The binder covered a largely helical patch of a bacterial lysozyme, where nonpolar side chains lay beside a run of acidic residues and a few basic ones. The starting design was a helical minibinder of 91 residues. All structures and binding effects described here were model predictions, and experiments might show something different.

Target sequence: MNSYKISVRGIDFIKNEEGCKLKAYRDQVGVPTIGIGHTGPDVFMGKTITSAEALRLLDSDLDRFEACVNKCVTQPLTQQMFDACVSFAFNAGEGAFRGSTLLKVINKNPRDPDIRKQFNRWVFGTRNGEKVKLPVLVARREREANLYFS

Starting binder sequence: MYKTYSEYLKAMKDIFKEQLENPNSTPESIKKTAKRISEIASQMEEKNGKRFNRSALVLVLALIQAEEEPDLNILKELIEKLEKLEKEEKQ

Predicted starting complex, target first:
């Protein structure tokens, strides 16, 4: 089991991708969200937090996504590879990362150029029971792949 | 730049203490300092392989992202955190 920690660059990347909202809102699939992509039973509509509280929630949330990537990836990673995987798991979910072909390809060869394609598959959301390609995810997956291979 | 993680922690602490204690410090000077510190943290991580403490980094980012003026309580908390980390590193 790996024991990497997200870098300064990786945290900045996630902050930029997620943005920061100090009032609770519903995301594209209706999930109550606050701060920097934070969801959970502590988030109710009407909740407000400060910027510092948003960053503390991010700090706490990162523990489980770091743990997920460290547990799942069996190959040595560069720092930026790890950061990109954490960003992916943060956005797409721990279960999505664990079950992904992206992970399988990484575990065979973390330098496989097909990894970019595997990131770029994760560009759909669900609307009215149908998968819809989301431009925001298309752009994010390409930036995550760029981070991985940087 | 810094040879040890302990030297780095001490330097960061001293720089932020100067900002807190300097009557000429401005919101802009505190933010510039925090941005510079974040850049140095990234460079030190690459050079030495040791990650900057994530909770301390979060406080640095909170200073950078302050809408108008940095919260001086955040700056004080960061200084205290860096002091604690410095002591732990020397043990």
């Amino acid at each position: 089991m790996n024991s990497y920690k997200i870098s300064v660059r990786g945290i900045d990347f996630i902050k930029n991708e997620e943005g920061c909202k100090l009032k609770a809102y519903r995301d594209q699939v209706g999930v109550p969200t606050i701060g920097i992509g934070h969801t959970g039973p502590d988030v109710f509509m009407g909740k407000t937090i400060t910027s510092a509280e948003a960053l503390r929630l991010l700090d706490s949330d990162l523990d489980r996504f770091e743990a997920c990537v460290n547990k799942c990836v069996t190959q040595p990673l560069t720092q930026q590879m790890f950061d990109a995987c954490v960003s992916f798991a943060f956005n797409a979910g721990e279960g999505a990362f664990r079950g992904s072909t992206l992970l399988k390809v990484i575990n065979k060869n973390p330098r496989d150029p097909d990894i970019r394609k595997q990131f770029n598959r994760w560009v759909f959301g669900t609307r009215n029971g149908e998968k819809v390609k989301l431009p925001v995810l298309v752009a994010r997956r390409e930036r995550e792949a760029n981070l991985y291979f940087s | 730049m810094y040879k040890t993680y302990s030297e780095y922690l001490k330097a960061m602490k001293d720089i932020f203490k100067e900002q807190l204690e300097n009557p000429n410090s401005t919101p802009e000077s505190i933010k510039k300092t925090a941005k510079r510190i974040s850049e140095i943290a990234s460079q030190m991580e690459e050079k030495n392989g040791k990650r900057f403490n994530r909770s301390a980094l979060v406080l640095v980012l909170a200073l950078i992202q302050a809408e108008e003026e940095p919260d001086l309580n955040i700056l004080k908390e960061l200084i205290e955190k860096l002091e604690k980390l410095e002591k732990e590193e020397k043990q």

In the starting model, the binder's second helix lay against target Ser7 and Val8, and the following loop reached target Lys5 and Gln79. The third helix ran from target Ile11 and the acidic Asp59, Asp63 and Glu66 across to Lys15, Ala52 and Leu55, while the fourth reached target Arg56. Each trial was made on the running best and compared with it.

In the first trial, the E45Q variant of the binder was predicted to lose affinity. Glu45, in the second helix, had packed against target Ser7 and Val8 and hydrogen-bonded to the Val8 backbone. With glutamine, the complex could not be modelled with confidence. The two side chains are similar in size, so the loss may have reflected the missing charge, which makes glutamate the stronger hydrogen-bond acceptor.

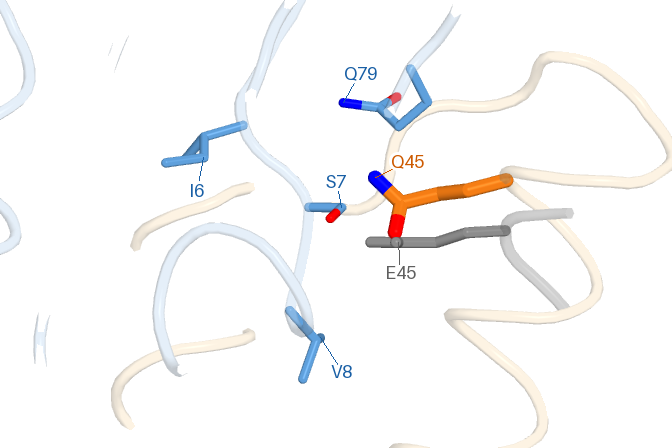
E45Q near target Ile6, Ser7, Val8 and Gln79, with the old side chain in gray, the new one in orange and target residues in blue. Throughout, dashed lines are the polar contacts of just the one model drawn; the discussion ignores those that don't recur across predictions.

The E67R variant was assessed next, and the computed verdict was strongly detrimental. Glu67, in the loop after the third helix, had only grazed target Leu22 and Ser51, and the variant had no reliable placement. Such light contacts did not explain so large a loss, although the reversal of charge may have contributed.

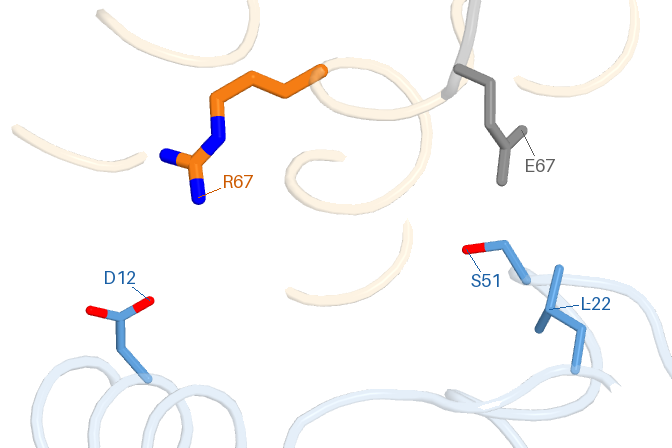
E67R, laid onto the earlier design's pose, with target Asp12, Leu22 and Ser51.

With E77V in place, the modelled binder fell far short of the running best. Glu77, in the fourth helix, had formed a salt bridge with target Arg56. Valine is short and uncharged and cannot make that pairing, which plausibly explained why no dependable complex emerged.

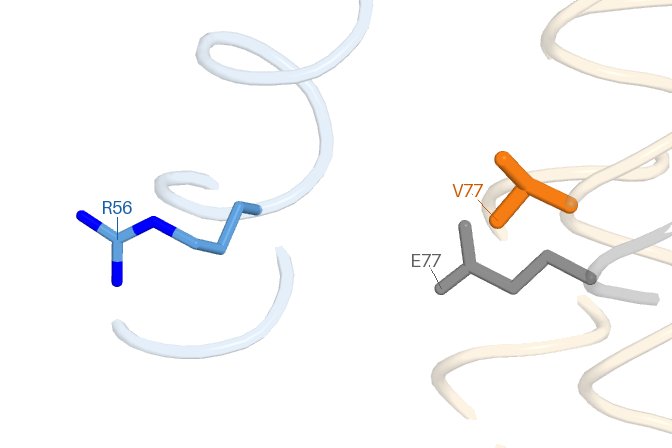
E77V with target Arg56.

Predicted affinity following L57E turned out much lower. Leu57, in the third helix, had rested against target Val8, whereas the variant's position on the target was uncertain. A carboxylate pressed against a nonpolar surface would probably give up water without gaining a partner.

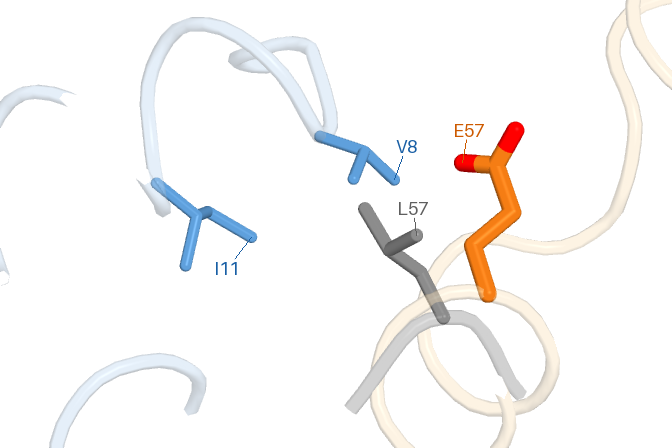
L57E with target Val8 and Ile11.

S38L, compared with the running best, was predicted to enhance affinity for the target. Ser38, in the second helix, had scarcely reached target Val8, but leucine packed against it. The larger nonpolar side chain likely covered more of that valine, and the gain came even though binder Leu61 lost contact with target Lys15. S38L was carried forward.

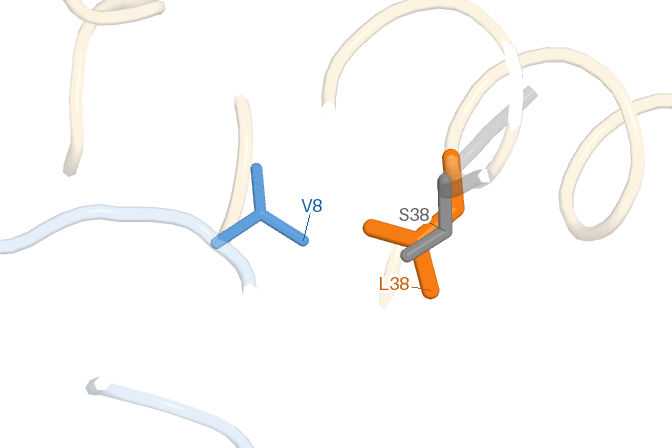
S38L with target Val8.

As for L57K, the binder was expected to bind much worse. In the new running best, Leu57 lay against both Val8 and Ile11 of the target, and lysine left the binding arrangement unresolved. Both charges had now fared badly here, which suggested that the site's nonpolar character mattered more than the sign of the charge.

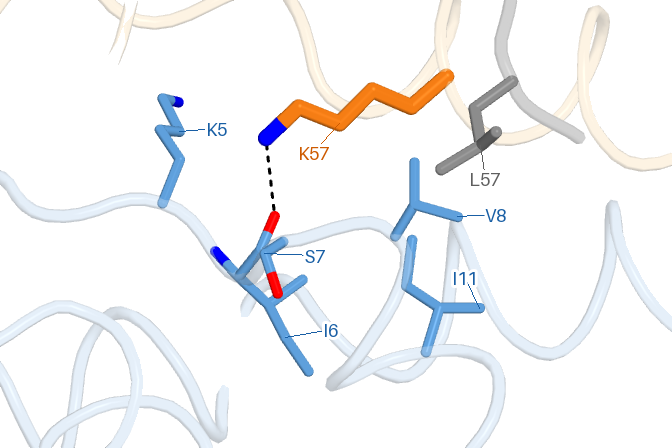
L57K with target Lys5, Ile6, Ser7, Val8 and Ile11.

The variant combining V58I and V60A lost affinity in the prediction. In the third helix, Val58 had packed on target Leu55, Arg56 and Asp59, and isoleucine kept Leu55 and Asp59 but not Arg56. Neither residue at position 60 had a steady contact with the target. Elsewhere, binder Ser42 lost target Val8 and binder Arg51 lost target Ser7. The binder may have sat a little differently, but neither change could be singled out as the cause.

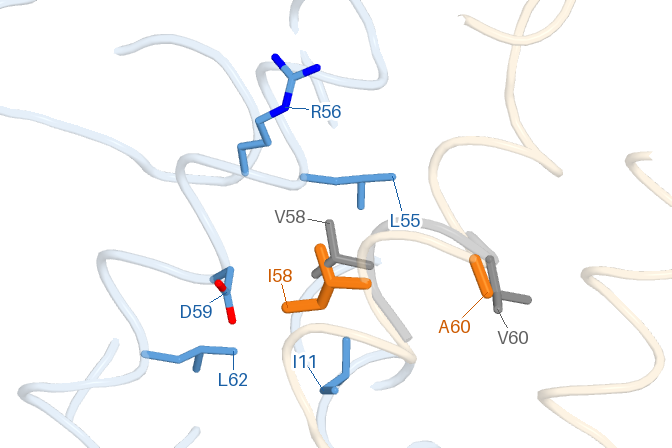
V58I and V60A with target Ile11, Leu55, Arg56, Asp59 and Leu62.

For S42F together with E67K, the computed verdict was detrimental. In the second helix, phenylalanine kept the contact that Ser42 had made with target Val8 and added Arg9, while binder Ile74 gained target Ala52. Lys67 lost the faint contacts of Glu67 with target Leu22 and Ser51. The added packing therefore did not account for the result. A positive charge at position 67 was a possible culprit, given E67R, but the phenylalanine was never tested alone.

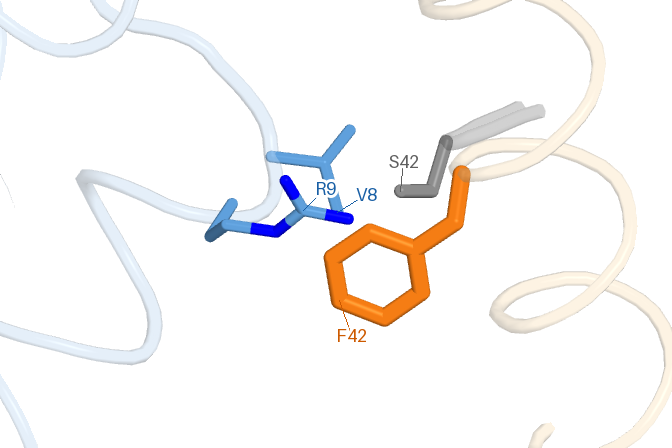
S42F with target Val8 and Arg9.

With V58R and Q65H in place, the binder was predicted to underperform the running best by a wide margin. Arg58 retained target Leu55 and Arg56 but lost Asp59. Further along the third helix, His65 packed on target Lys15, which Gln65 had only brushed, along with Ser51 and Leu55. Binder Arg51 lost target Gln79, while binder Arg54 lost target Ile11 and Leu62 and came near the like-charged Lys5. A bulky cation beside target Arg56 may have displaced the helix, though the histidine could also have contributed.

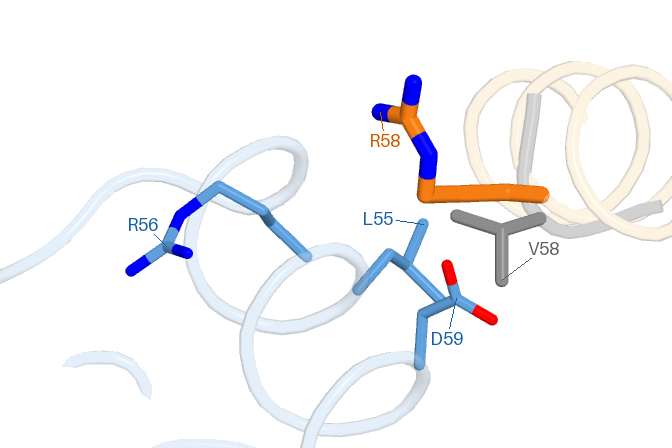
V58R with target Leu55, Arg56 and Asp59.

Modelled affinity after P70R was far lower. Pro70, in the loop before the fourth helix, had made no lasting contact, whereas arginine touched target Thr50. That new contact did not explain the loss. The proline may have held the loop in shape, or the added positive charge may have been unfavorable.

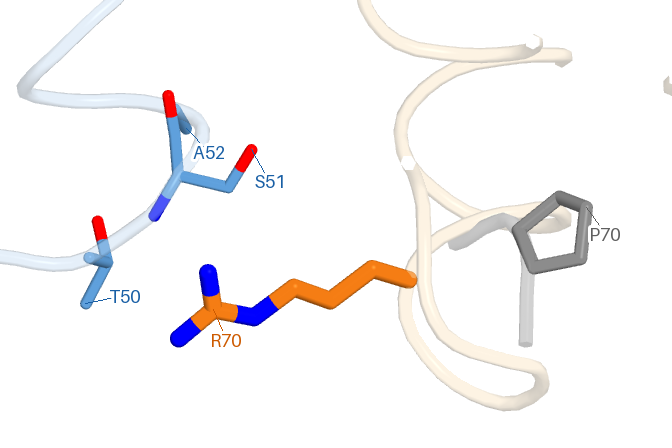
P70R with target Thr50, Ser51 and Ala52, the old binder laid onto the new pose.

R54N with L57V was predicted to reduce affinity relative to the running best. From the third helix, Arg54 had packed on target Ile6, Ile11, Asp59 and Leu62, hydrogen-bonded to the Asp59 backbone and formed salt bridges with Asp59, Asp63 and Glu66. Asparagine was left with packing on Ile11 and a hydrogen bond to Glu66. Val57 kept target Ile11 but lost Val8. Both side chains had become shorter, and either the lost charge pairing or the thinner packing could have been responsible.

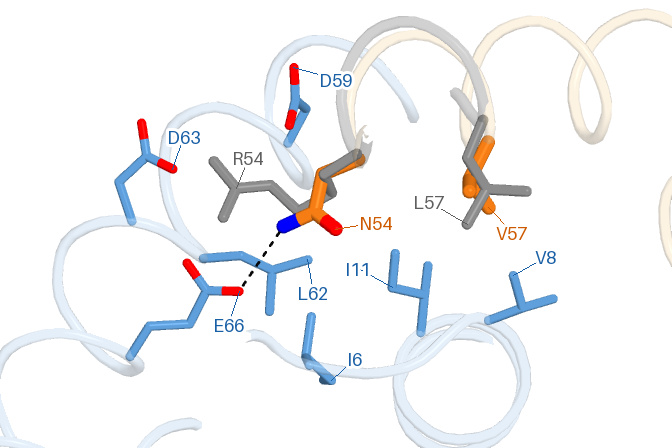
R54N and L57V with target Ile6, Val8, Ile11, Asp59, Leu62, Asp63 and Glu66.

As for E45K with R54K, the binder ended up binding much worse in the model. No trustworthy placement was obtained. Lys45 could not accept the hydrogen bond that Glu45 had taken from the target Val8 backbone. Lys54 kept its charge but lacked the broad guanidinium group with which arginine had spanned the target's acidic residues. Either deficit might have been enough.

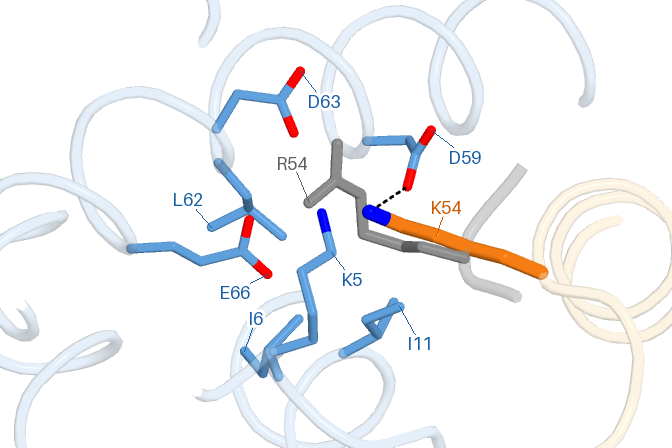
R54K with target Lys5, Ile6, Ile11, Asp59, Leu62, Asp63 and Glu66.

The variant carrying R51L and L57M showed a large predicted gain in affinity. In the loop after the second helix, Leu51 preserved the packing of Arg51 on target Lys5, Ser7 and Gln79, giving up the hydrogen bond to Gln79. Met57 stayed on target Val8 but no longer touched Ile11. Binder Ile74 gained target Ala52, and binder Arg54 moved close to target Lys5. Leucine may have relieved repulsion between Arg51 and that lysine, and flexible methionine may have fitted Val8 better, but their contributions could not be separated. Both changes were carried forward.

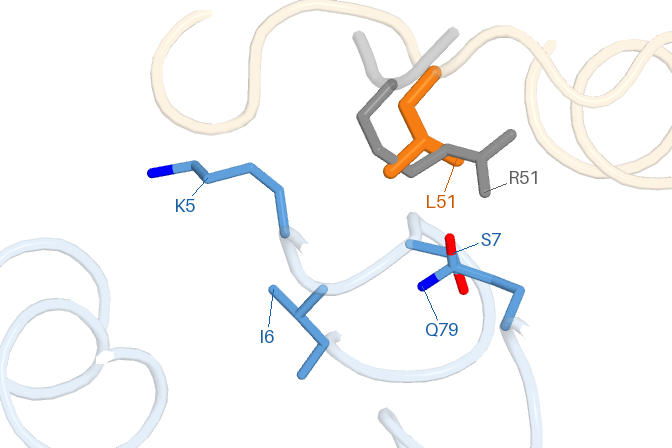
R51L with target Lys5, Ile6, Ser7 and Gln79.

The computed verdict on M12L with V58M was inconsequential. Position 12, in the first helix, had no steady contact before or after. Met58 kept the packing of Val58 on target Leu55 and Asp59 and added Ile11 and Leu58, while binder Arg54 was no longer near target Lys5. The site seemed to accommodate a longer, flexible nonpolar side chain, but the pair brought no net benefit and was not retained.

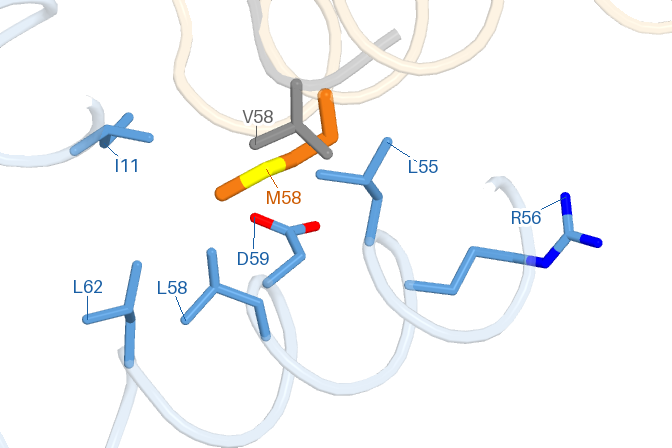
V58M with target Ile11, Leu55, Arg56, Leu58, Asp59 and Leu62.

With E45Q introduced again, now on the current running best, the binder was predicted to fall far behind it. Gln45 only skimmed target Ser7, Val8 and Gln79, and the hydrogen bond from Glu45 to the Val8 backbone was gone. Binder Ser42 lost target Val8 and binder Ile74 lost target Ala52, although binder Met57 gained target Ile11. The repeated loss supported the inference that the carboxylate anchored this edge of the interface.

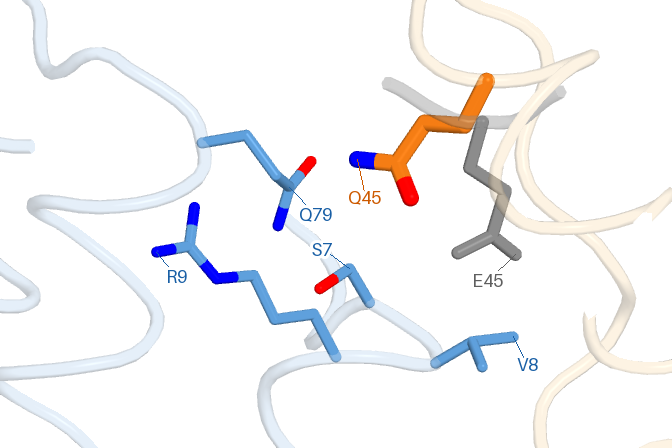
E45Q with target Ser7, Val8, Arg9 and Gln79.

Expected affinity following V60I was essentially unchanged. Neither valine nor isoleucine engaged the target steadily from this third-helix position, so the extra carbon probably had little to act on. The running best kept its valine.

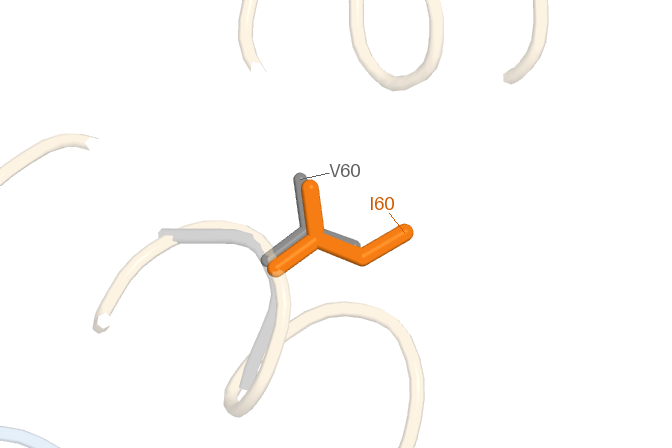
V60I, with no target residue close enough to be drawn.

S55R was predicted to reduce affinity sharply compared with the running best. Ser55, in the third helix, had hydrogen-bonded to target Asp59, and arginine formed a salt bridge there instead. Binder Ile74 lost target Ala52, and binder Arg54 was no longer close to target Lys5. Since Arg54 already paired with Asp59, a second large cation may have crowded the site and shifted the binder.

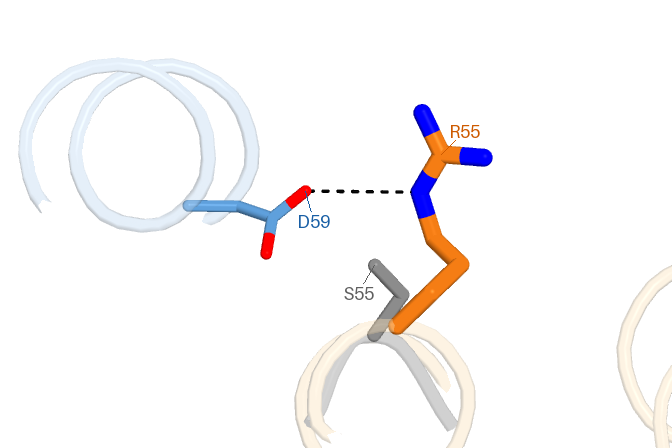
S55R with target Asp59.

As for R54L with E77Y, the binder was expected to bind far worse. Its location on the target could not be established. Leucine could not reproduce the salt bridges of Arg54 with target Asp59, Asp63 and Glu66, nor tyrosine that of Glu77 with target Arg56. The result was consistent with E77V, though it did not isolate either change.

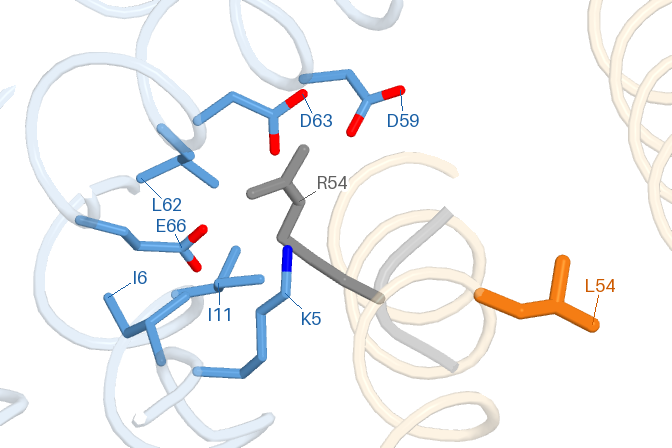
R54L with target Lys5, Ile6, Ile11, Asp59, Leu62, Asp63 and Glu66.

The best design overall carried S38L, R51L and L57M. It was predicted to bind far better than the starting design, and its interface was modelled with confidence.

Final binder sequence: MYKTYSEYLKAMKDIFKEQLENPNSTPESIKKTAKRILEIASQMEEKNGKLFNRSAMVLVLALIQAEEEPDLNILKELIEKLEKLEKEEKQ

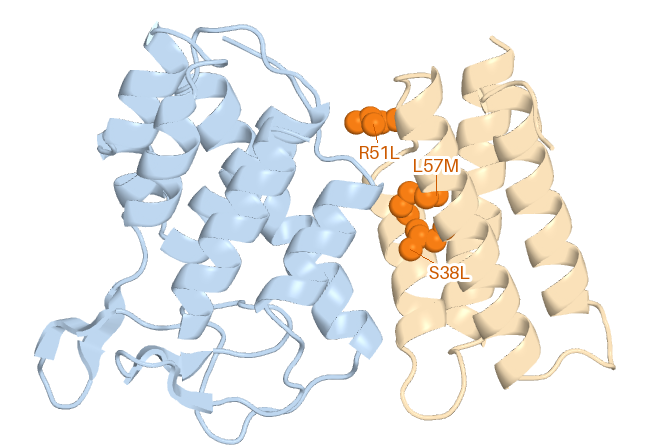
The whole final complex, with the target in pale blue, the binder in pale orange and the side chains that differ from the start as orange spheres.

Taken together, the predictions favored nonpolar packing around target Val8, held in place by specific polar contacts. Leucine at binder position 38 helped on its own, while leucine at 51, against target Lys5, Ser7 and Gln79, and methionine at 57 helped as a pair. Position 58 was suited by an uncharged side chain, valine or methionine, on target Leu55. The polar positions called for glutamate at 45 for the Val8 backbone, glutamate at 77 for Arg56, a small hydrogen-bonding serine at 55 for Asp59, and arginine at 54 for the acidic cluster, although that arginine was only ever replaced alongside another change. In the final model, binder Leu61, Ala62, Gln65 and Ile74 completed the interface over target Lys15, Ser51, Ala52 and Leu55.

The predictions disfavored either charge at position 57, removal of the carboxylates at 45 and 77, and new arginines at 55, 67 and 70, and probably at 58. Additional contacts, even a new salt bridge, were not in themselves a sign of better predicted binding.